# Reading the Interface of a Nanobody Modelled on MinC

## The starting complex

The target is MinC, the septum site-determining protein, here from *Limosilactobacillus* and possibly a single domain of it. MinC helps bacteria place their division site. The binder is a nanobody of 122 residues, and both chains are numbered sequentially.

Target sequence: MKLKDFLETDNFYTLTNSAKLLYLYLNAYKDKDNLVYCSKLIANMTSTTYKEFNELKDNNLIKFDEYSVPVEIVEGCN

Starting binder sequence: QVQLQESGGGSVQPGGSLTLSCAASGYDFSLAPFGWFRQAPGKENEGVAAIGLNSSLTTYADSVKGRFTISRDNAKDTVYLRMNSLKPEDTAIYYCASFLYDIEEGGISTYWGQGTQVTVSS

Here is the predicted structure of the unmutated complex.
Amino acid sequence: MKLKDFLETDNFYTLTNSAKLLYLYLNAYKDKDNLVYCSKLIANMTSTTYKEFNELKDNNLIKFDEYSVPVEIVEGCN
Amino acid sequence: QVQLQESGGGSVQPGGSLTLSCAASGYDFSLAPFGWFRQAPGKENEGVAAIGLNSSLTTYADSVKGRFTISRDNAKDTVYLRMNSLKPEDTAIYYCASFLYDIEEGGISTYWGQGTQVTVSS
């Protein structure tokens, strides 16, 4: 899915601004399997916490467990 | 070929110190963030510390904050993990990982070292 089309999806459009920023950073750092191992570094870069990660998880955009890595992006965009 | 080689593991008593090193080769070291990860027997892989391209951009697991310090030396292509005040709970195999853009894959690829054992026991 192209980034432009994704930005207009209900799942993304209705996110808080912090969660939008977090998702875009996670998407940029994902590997070929949609996995992000450096997710804590990204949280630092975006000034986000478990609140934003849980928001993304509750919207089925990521799979997240605060005690382990990696974070998985459900579909991703390019 | 990208290679990561950990060293500096070993056995220490509680309260002891170790410094792990991760030597990287086969790519431009300065272009990738790095992380240290650990896996204890029967546990999932845990992110311990990570460092961005800017050496001031660091993060730590809550369980190691104030005790462990990650650093990088771009001139030596090496990432370090200084571990102080070691506890039995820190016993694990420690892995270095690099998060490098891979042209053939068209995205980030994670490259792992072979691991180095850290054992903390009385």
């Amino acid at each position: 899915m192209k980034l432009k089309d994704f930005l207009e999806t209900d799942n993304f459009y209705t996110l808080t601004n912090s969660a939008k920023l977090l998702y875009l950073y996670l998407n940029a750092y994902k590997d070929k399997d949609n996995l992000v191992y450096c997710s804590k570094l990204i949280a630092n870069m975006t000034s986000t916490t478990y609140k934003e990660f849980n928001e993304l998880k509750d919207n089925n955009l990521i799979k997240f467990d605060e005690y382990s890595v990696p974070v998985e992006i459900v579909e991703g965009c390019n | 070929q990208v290679q990561l080689q950990e060293s500096g593991g070993g056995s220490v008593q509680p309260g002891g110190s170790l410094t792990l090193s991760c030597a990287a080769s086969g790519y431009d070291f300065s272009l990738a963030p790095f992380g240290w990860f650990r896996q204890a027997p029967g546990k999932e892989n845990e992110g311990v510390a990570a460092i961005g391209l800017n050496s001031s951009l660091t993060t730590y697991a809550d369980s190691v904050k104030g005790r462990f310090t990650i650093s990088r030396d771009n001139a030596k292509d090496t990432v370090y993990l200084r571990m102080n005040s070691l506890k039995p709970e820190d016993t694990a195999i420690y892995y270095c990982a690099s998060f490098l853009y891979d042209i053939e894959e068209g995205g980030i690829s994670t490259y792992w070292g072979q691991g180095t054992q850290v054992t903390v026991s009385s």

No measured affinities support what follows: the structures and the binding outcomes are all computed.

In the starting model, the nanobody uses its framework as well as its loops. Binder residues Phe37 and Trp112, both framework, lie against the target's Tyr37, and Phe37 also reaches Val69. Asn45 touches Val69 too, while Glu44 hydrogen-bonds to Ser68 despite sitting near the like-charged Asp65. In CDR2, Ala50, Leu57 and Thr59 cover the target's Leu41, with Leu57 extending to Met45 and Thr59 to Lys40. In CDR3, Phe99 rests on Tyr37 and Cys38, Ile108 on Tyr29, and Thr110 on Tyr37. This design is the first template. Each candidate is compared with the template of the moment and replaces it only if predicted to bind better.

## Where CDR2 and CDR3 meet the target

The first candidate carries T58I in CDR2 and I108T in CDR3. In the template, the backbone of Thr58 hydrogen-bonds to the target's Asn44, and the Ile108 side chain lies on Tyr29. For the variant with T58I and I108T, the predicted binding affinity declines, so the template stays. The model does not place either new residue reliably, so the contacts cannot explain the result. One possibility is that threonine, smaller and more polar than isoleucine, covers Tyr29 less well.

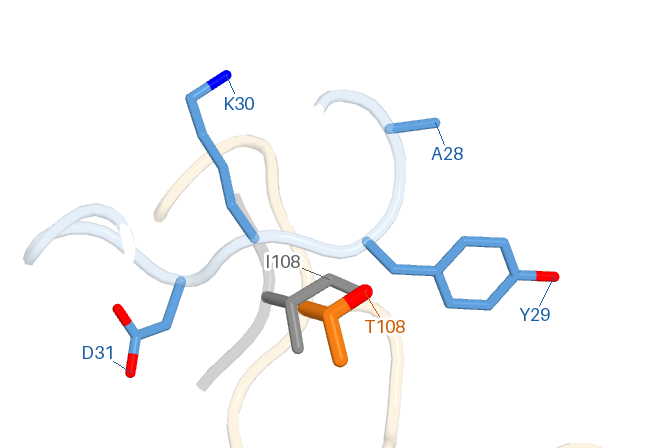
Close-up of I108T near the target's Tyr29, Lys30 and Asp31, with the old side chain in gray, the new one in orange and the target's residues in blue. Dashes in these pictures mark polar contacts in a single prediction; a bond that most other predictions lack is treated as absent in the text.

The next candidate has one replacement, I51T, in CDR2. Ile51 sits at the margin of the interface and only grazes the target's Leu41. Once I51T is introduced, the modelled interaction between this binder and the target persists nearly unaltered, and the template is kept. Thr51 has the same marginal contact. With so little contact at stake, the loss of greasy surface probably matters little.

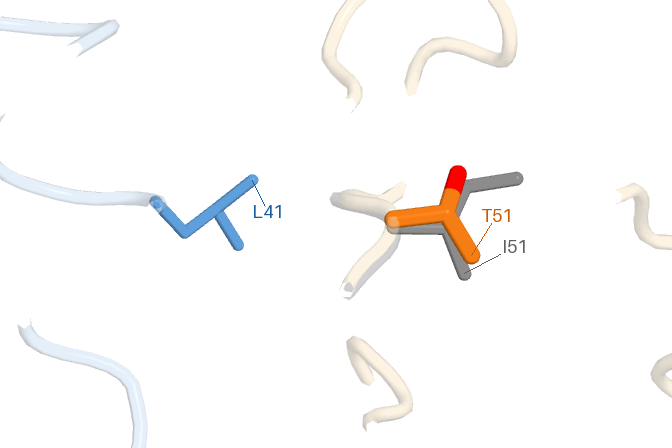
Close-up of I51T beside the target's Leu41.

## CDR1 and CDR3 around Tyr29

This candidate pairs P33I in CDR1 with G107F in CDR3. Pro33 makes only slight contact with the target's Tyr29 and Leu41, and Gly107 has no lasting contact. Together, P33I and G107F within the binding region are predicted to favor binding to the target, and this candidate becomes the template. Ile33 now rests firmly on Tyr29 and Leu41, and Phe107 covers Lys30, Asp31 and Lys32, although Phe99 loses its contact with Cys38. The added nonpolar surface probably helps, but the pair does not show how much each replacement contributes.

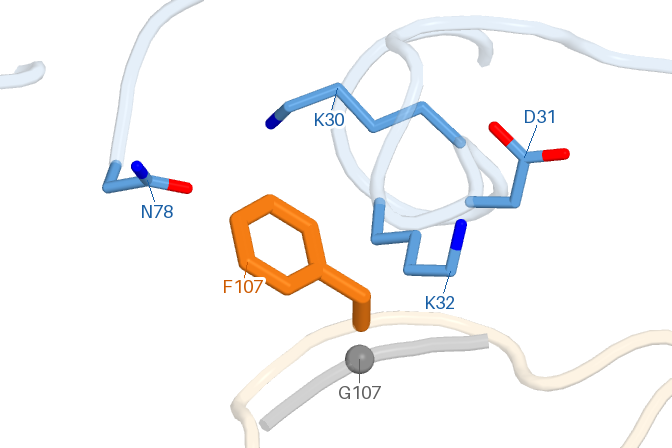
Close-up of G107F with the target's Lys30, Asp31 and Lys32.

Three CDR3 replacements come next: F99Y, F107I and I108L. In the template, Phe99 lies on the target's Tyr37, and Phe107 on Lys30, Asp31 and Lys32. Ile108 touches Tyr29 and Lys30, and its backbone hydrogen-bonds with that of Lys30. Introduced into this binder, the trio is predicted to be a severe setback for binding, and the template remains. None of the three new side chains has a dependable modelled position, so the contacts do not reveal which one is responsible. Losing the aromatic ring at position 107 may contribute.

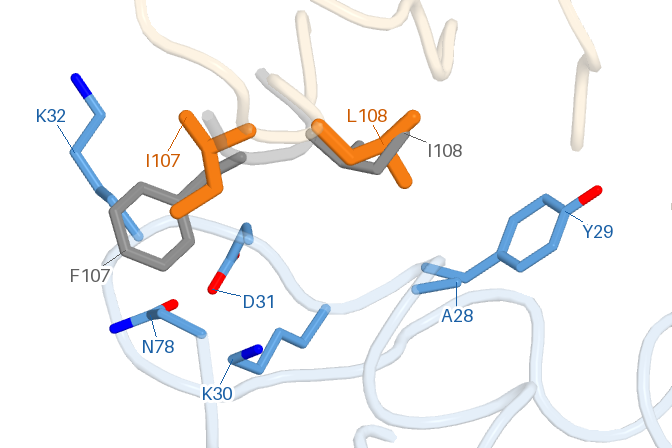
Close-up of F107I and I108L near the target's Tyr29, Lys30, Asp31 and Lys32.

## The CDR2 face over Leu41 and Met45

T59W in CDR2 is now combined with I108L in CDR3. Thr59 lies on the target's Lys40 and Leu41, while Ile108 has the Tyr29 and Lys30 contacts just described. With T59W and I108L, the predicted association of this binder with the target seems to deteriorate, and the template stays. Trp59 touches the same two residues as threonine did. Leu108 keeps Tyr29 and the backbone bond but no longer packs against Lys30. Tryptophan's much greater bulk gains no new partner here, and may simply fit poorly.

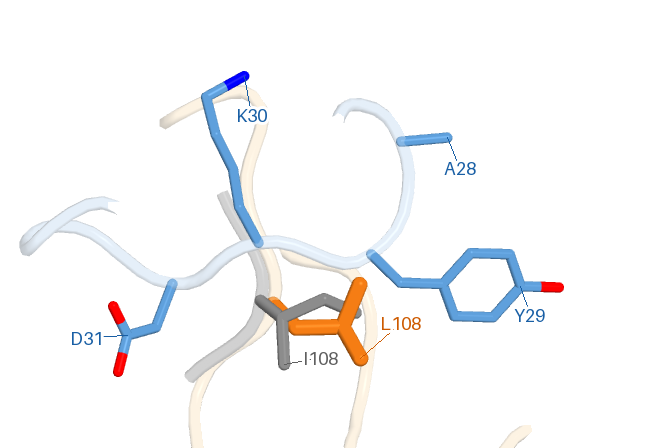
Close-up of I108L near the target's Tyr29 and Lys30.

The following candidate has A50D and L57I in CDR2 and F99M in CDR3. Ala50 touches the target's Leu41, Leu57 spans Leu41 and Met45, and Phe99 lies on Tyr37. For this variant, we'd expect binding to be weaker than the template's, so nothing is carried forward. Asp50 still meets Leu41, and Met99 touches both Tyr37 and Cys38, while Thr110 gains Tyr37. Ile57, however, loses Met45. That lost nonpolar contact may weigh against the design, though the three effects cannot be separated.

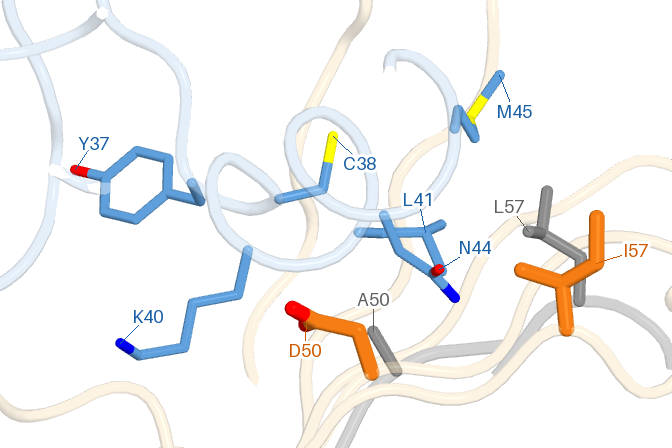
Close-up of A50D and L57I near the target's Cys38, Leu41 and Met45.

G52A, L57F and T59F all fall in CDR2. Gly52 barely reaches the target's Leu41, Leu57 covers Leu41 and Met45, and Thr59 lies on Lys40 and Leu41. For the variant with all three, the predicted binding affinity declines, and the template holds its place. Ala52 still only skims Leu41, and Phe59 keeps both of threonine's partners. Phe57 holds Met45 but gives up Leu41. Two large rings in place of smaller side chains may crowd this surface.

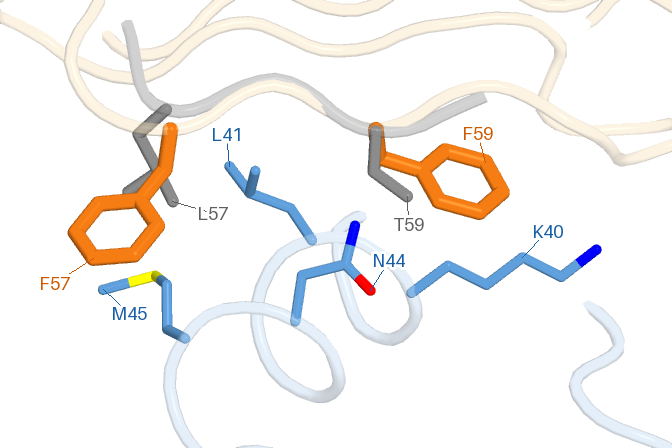
Close-up of L57F and T59F near the target's Lys40, Leu41 and Met45.

L57T and T59N alter the same stretch of CDR2. As before, Leu57 bridges the target's Leu41 and Met45, and Thr59 rests on Lys40 and Leu41. Once L57T and T59N are introduced, the modelled interaction between this binder and the target weakens, and the template is retained. Asn59 looks productive: its side chain hydrogen-bonds to the backbone of Lys40, and it also touches Leu41 and Asn44. Thr57, though, loses Met45. The new polar contact perhaps does not repay the lost nonpolar one.

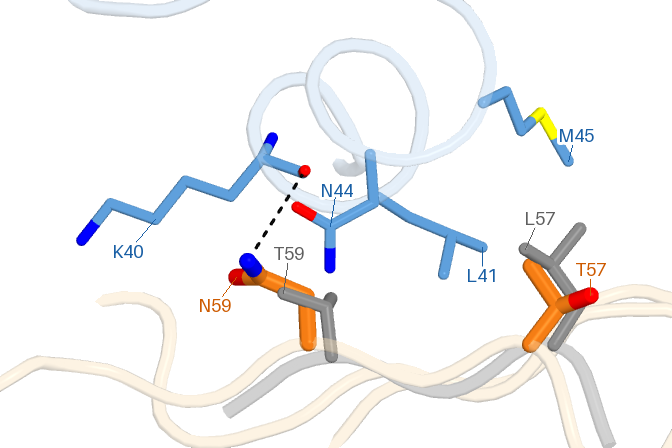
Close-up of L57T and T59N near the target's Lys40, Leu41, Asn44 and Met45.

A50M and T59I in CDR2 are joined by I108L in CDR3. Ala50 touches the target's Leu41, Thr59 touches Lys40 and Leu41, and Ile108 holds Tyr29 and Lys30. Together, these replacements within the binding region are predicted to disfavor binding to the target, so the template is unchanged. Met50 turns up on Tyr29 instead of Leu41, and Ile59 trades Lys40 for Met45. Leu108 loses its packing on Lys30. Nearby, Ile33 and Leu57 both lose Leu41, and Thr58 loses its backbone bond to Asn44. The longer side chain at position 50 may disturb its neighbors.

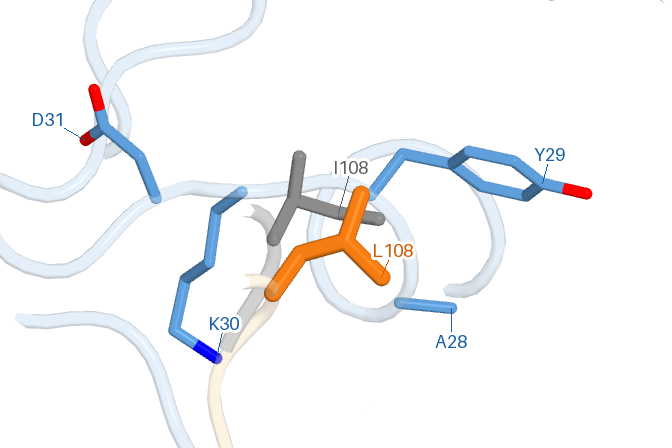
Close-up of I108L near the target's Tyr29 and Lys30.

Another CDR2 trio consists of I51V, G52F and L57Y. Ile51 and Gly52 only graze the target's Leu41, whereas Leu57 covers Leu41 and Met45. Introduced into this binder, the trio is predicted to be a setback for binding, and the template stays. Phe52 gains solid contact with Leu41, but Ala50 loses its own. Val51 and Tyr57 have no lasting contact at all. A larger, more polar tyrosine appears to be a poor substitute for leucine at position 57, though its share of the loss is not isolated.

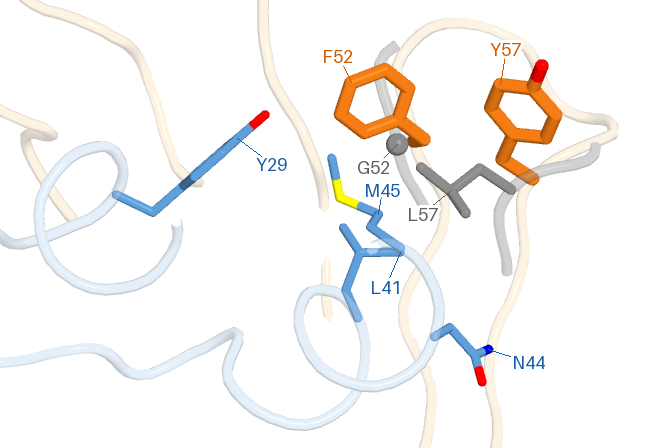
Close-up of G52F and L57Y near the target's Leu41, Asn44 and Met45.

## Position 50 and its surroundings

A50G in CDR2 accompanies I108V in CDR3. Ala50 rests on the target's Leu41, and Ile108 on Tyr29 and Lys30. With A50G and I108V, the predicted association of this binder with the target seems to hold at about the same level, and the template is kept. Gly50 only brushes Leu41, while Val108 keeps Tyr29 and the backbone bond to Lys30. Ile33 and Phe99 both gain Cys38, which may offset the smaller side chains.

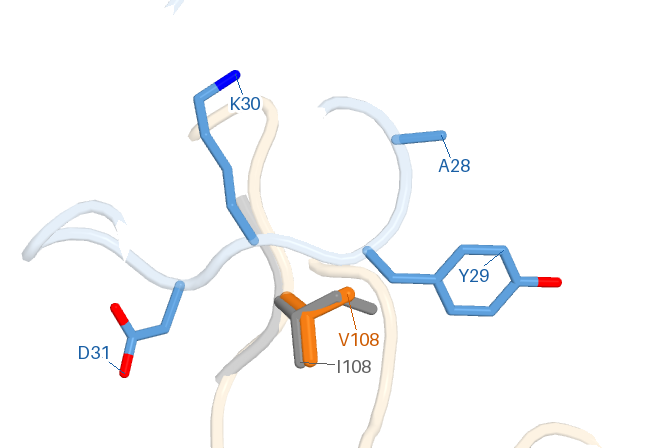
Close-up of I108V near the target's Tyr29 and Lys30.

F34V in CDR1, A50D in CDR2 and I103E in CDR3 are introduced together. Of the residues they replace, only Ala50 has a steady target contact, with Leu41. For this variant, we'd expect binding to be stronger than the template's, and it becomes the new template. Asp50 touches Cys38 and Leu41, while Val34 and Glu103 remain without target contacts. Ile33 and Phe99 gain Cys38, and Thr59 gains a hydrogen bond with Asn44. These added contacts may explain the gain, but they do not assign it to any one replacement. Asp50 also appeared in an earlier, weaker trio.

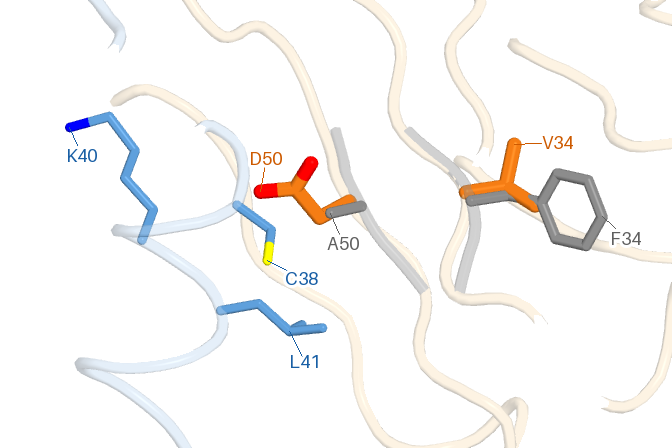
Close-up of F34V and A50D near the target's Cys38, Lys40 and Leu41.

D50I and L57V in CDR2 are combined with I108E in CDR3. In the new template, Asp50 touches the target's Cys38 and Leu41, Leu57 covers Leu41 and Met45, and Ile108 keeps Tyr29 and Lys30. For this variant, the predicted binding affinity declines sharply, and the template survives. Ile50 and Glu108 keep their predecessors' contacts, but Val57 loses Met45, Thr59 its bond to Asn44, and Phe99 its contact with Cys38. Placing a charged glutamate where nonpolar isoleucine lay on Tyr29 is a plausible part of the cost.

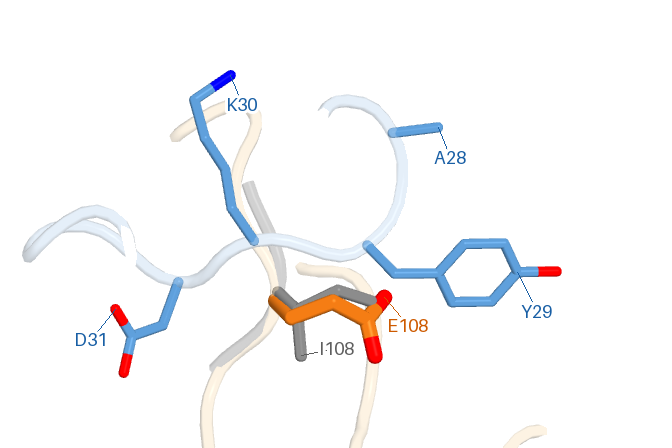
Close-up of I108E near the target's Tyr29, Lys30 and Asp31.

## Around Cys38 and Lys40

I33L in CDR1 is paired with F107Q in CDR3. Ile33 touches the target's Tyr29, Cys38 and Leu41, and Phe107 lies on Asp31 and Lys32. Once I33L and F107Q are introduced, the modelled interaction between this binder and the target persists with little change, and the template remains. Leu33 loses Cys38, Gln107 keeps only Lys32, and Ile108 loses its backbone bond to Lys30. Thr110 gains Tyr37. The contacts alone would suggest a loss, so they do not fully explain the steady prediction.

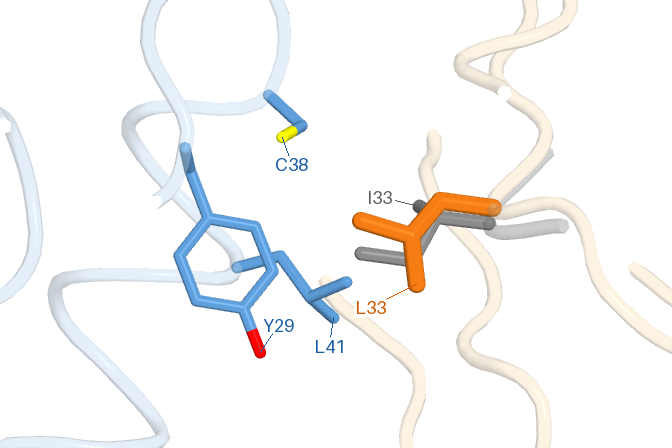
Close-up of I33L near the target's Tyr29, Cys38 and Leu41.

T59A in CDR2 stands alone. Thr59 lies on the target's Lys40 and Leu41 and hydrogen-bonds with Asn44. T59A within the binding region of the binder is predicted to favor binding to the target, and this candidate becomes the template. Ala59 keeps Lys40 and Leu41 but gives up the bond to Asn44. Meanwhile, the Asp50 side chain gains a hydrogen bond to the backbone of Leu41, and framework Ala61 gains contact with Lys40. The smaller side chain may let these neighbors settle closer.

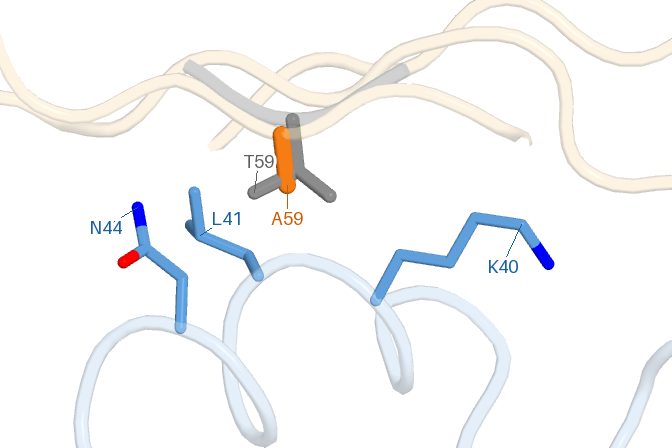
Close-up of T59A near the target's Lys40, Leu41 and Asn44.

I33L returns, this time with F99Y in CDR3. Ile33 touches the target's Tyr29, Cys38 and Leu41, and Phe99 lies on Tyr37 and Cys38. Introduced into this binder, the pair is predicted to be a severe setback for binding, and the template is kept. Leu33 retains only Tyr29. Tyr99 keeps both of its partners, yet framework Glu44 loses its contacts with Ser68. The hydroxyl that tyrosine adds may be unwelcome in this nonpolar spot, although I33L could share the blame.

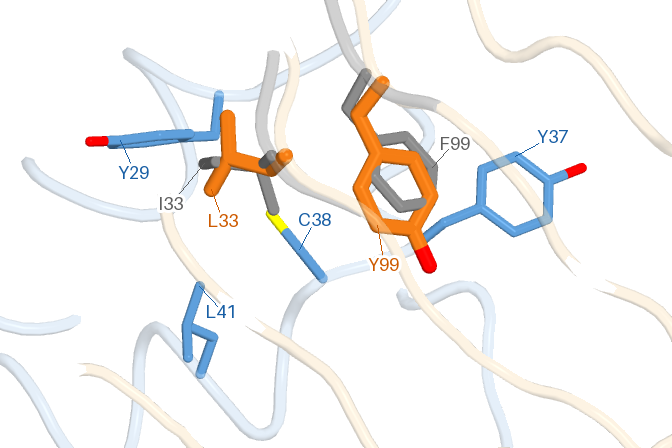
Close-up of I33L and F99Y near the target's Tyr29, Tyr37, Cys38 and Leu41.

F99S is a single replacement in CDR3. Phe99 again covers the target's Tyr37 and Cys38. With F99S, the predicted association of this binder with the target seems to deteriorate badly, and the template stands. Ser99 has no steady target contact, Ile33 loses Leu41, and Glu44 loses its hydrogen bond to Ser68. A small polar side chain cannot supply the broad aromatic surface of phenylalanine, which is the likely reason.

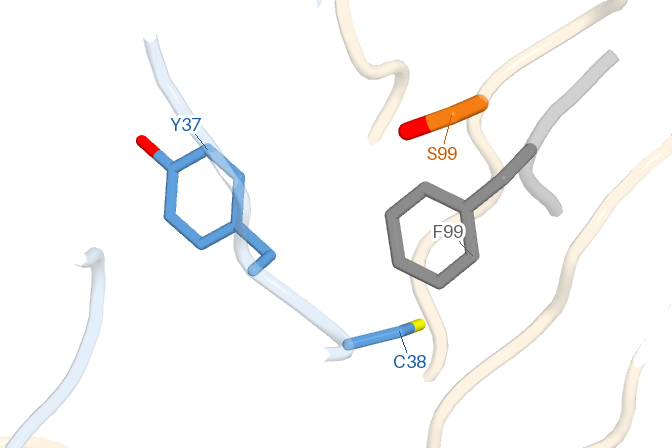
Close-up of F99S near the target's Tyr37 and Cys38.

## The complete interface

The overall best is the T59A candidate. It differs from the starting design by P33I, F34V, A50D, T59A, I103E and G107F, and is predicted to bind far better.

Final binder sequence: QVQLQESGGGSVQPGGSLTLSCAASGYDFSLAIVGWFRQAPGKENEGVADIGLNSSLTAYADSVKGRFTISRDNAKDTVYLRMNSLKPEDTAIYYCASFLYDEEEGFISTYWGQGTQVTVSS

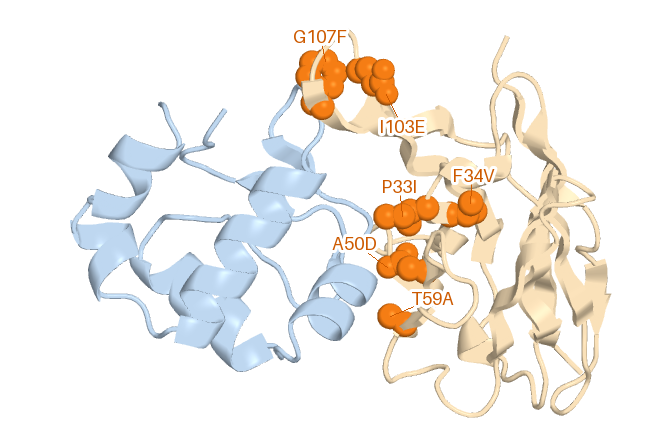
The whole final complex, with the target in pale blue, the binder in pale orange and the side chains that differ from the start as orange spheres.

## What this target wants from a binder

The predictions favor a nonpolar core with a few well-placed polar contacts. The clearest requirement is phenylalanine at binder position 99, against the target's Tyr37 and Cys38. Serine alone is very costly there, and tyrosine and methionine appear only in weaker combinations.

Position 59, over Lys40 and Leu41, favors a small side chain. Alanine helps on its own, while tryptophan, phenylalanine, isoleucine and asparagine all occur in weaker combinations. Leucine is the safest choice at position 57, where it spans Leu41 and Met45. Five substitutes accompany losses, though none is tested alone.

At position 108, isoleucine suits Tyr29. Valine is tolerated alongside A50G, but leucine, threonine and glutamate appear only in weaker designs. Isoleucine at 33 and phenylalanine at 107 arrive together with a gain, so their separate worth is unknown, and the pairing of leucine and glutamine there is roughly neutral. Aspartate at 50 can bond to the backbone of Leu41, but its benefit is not isolated either.

The framework contacts of Phe37, Glu44, Asn45 and Trp112 are never varied, so keeping them is prudent rather than proven. What the predictions advise against is polarity at 99, bulk at 59, and trading the Leu57 contacts for a new hydrogen bond nearby.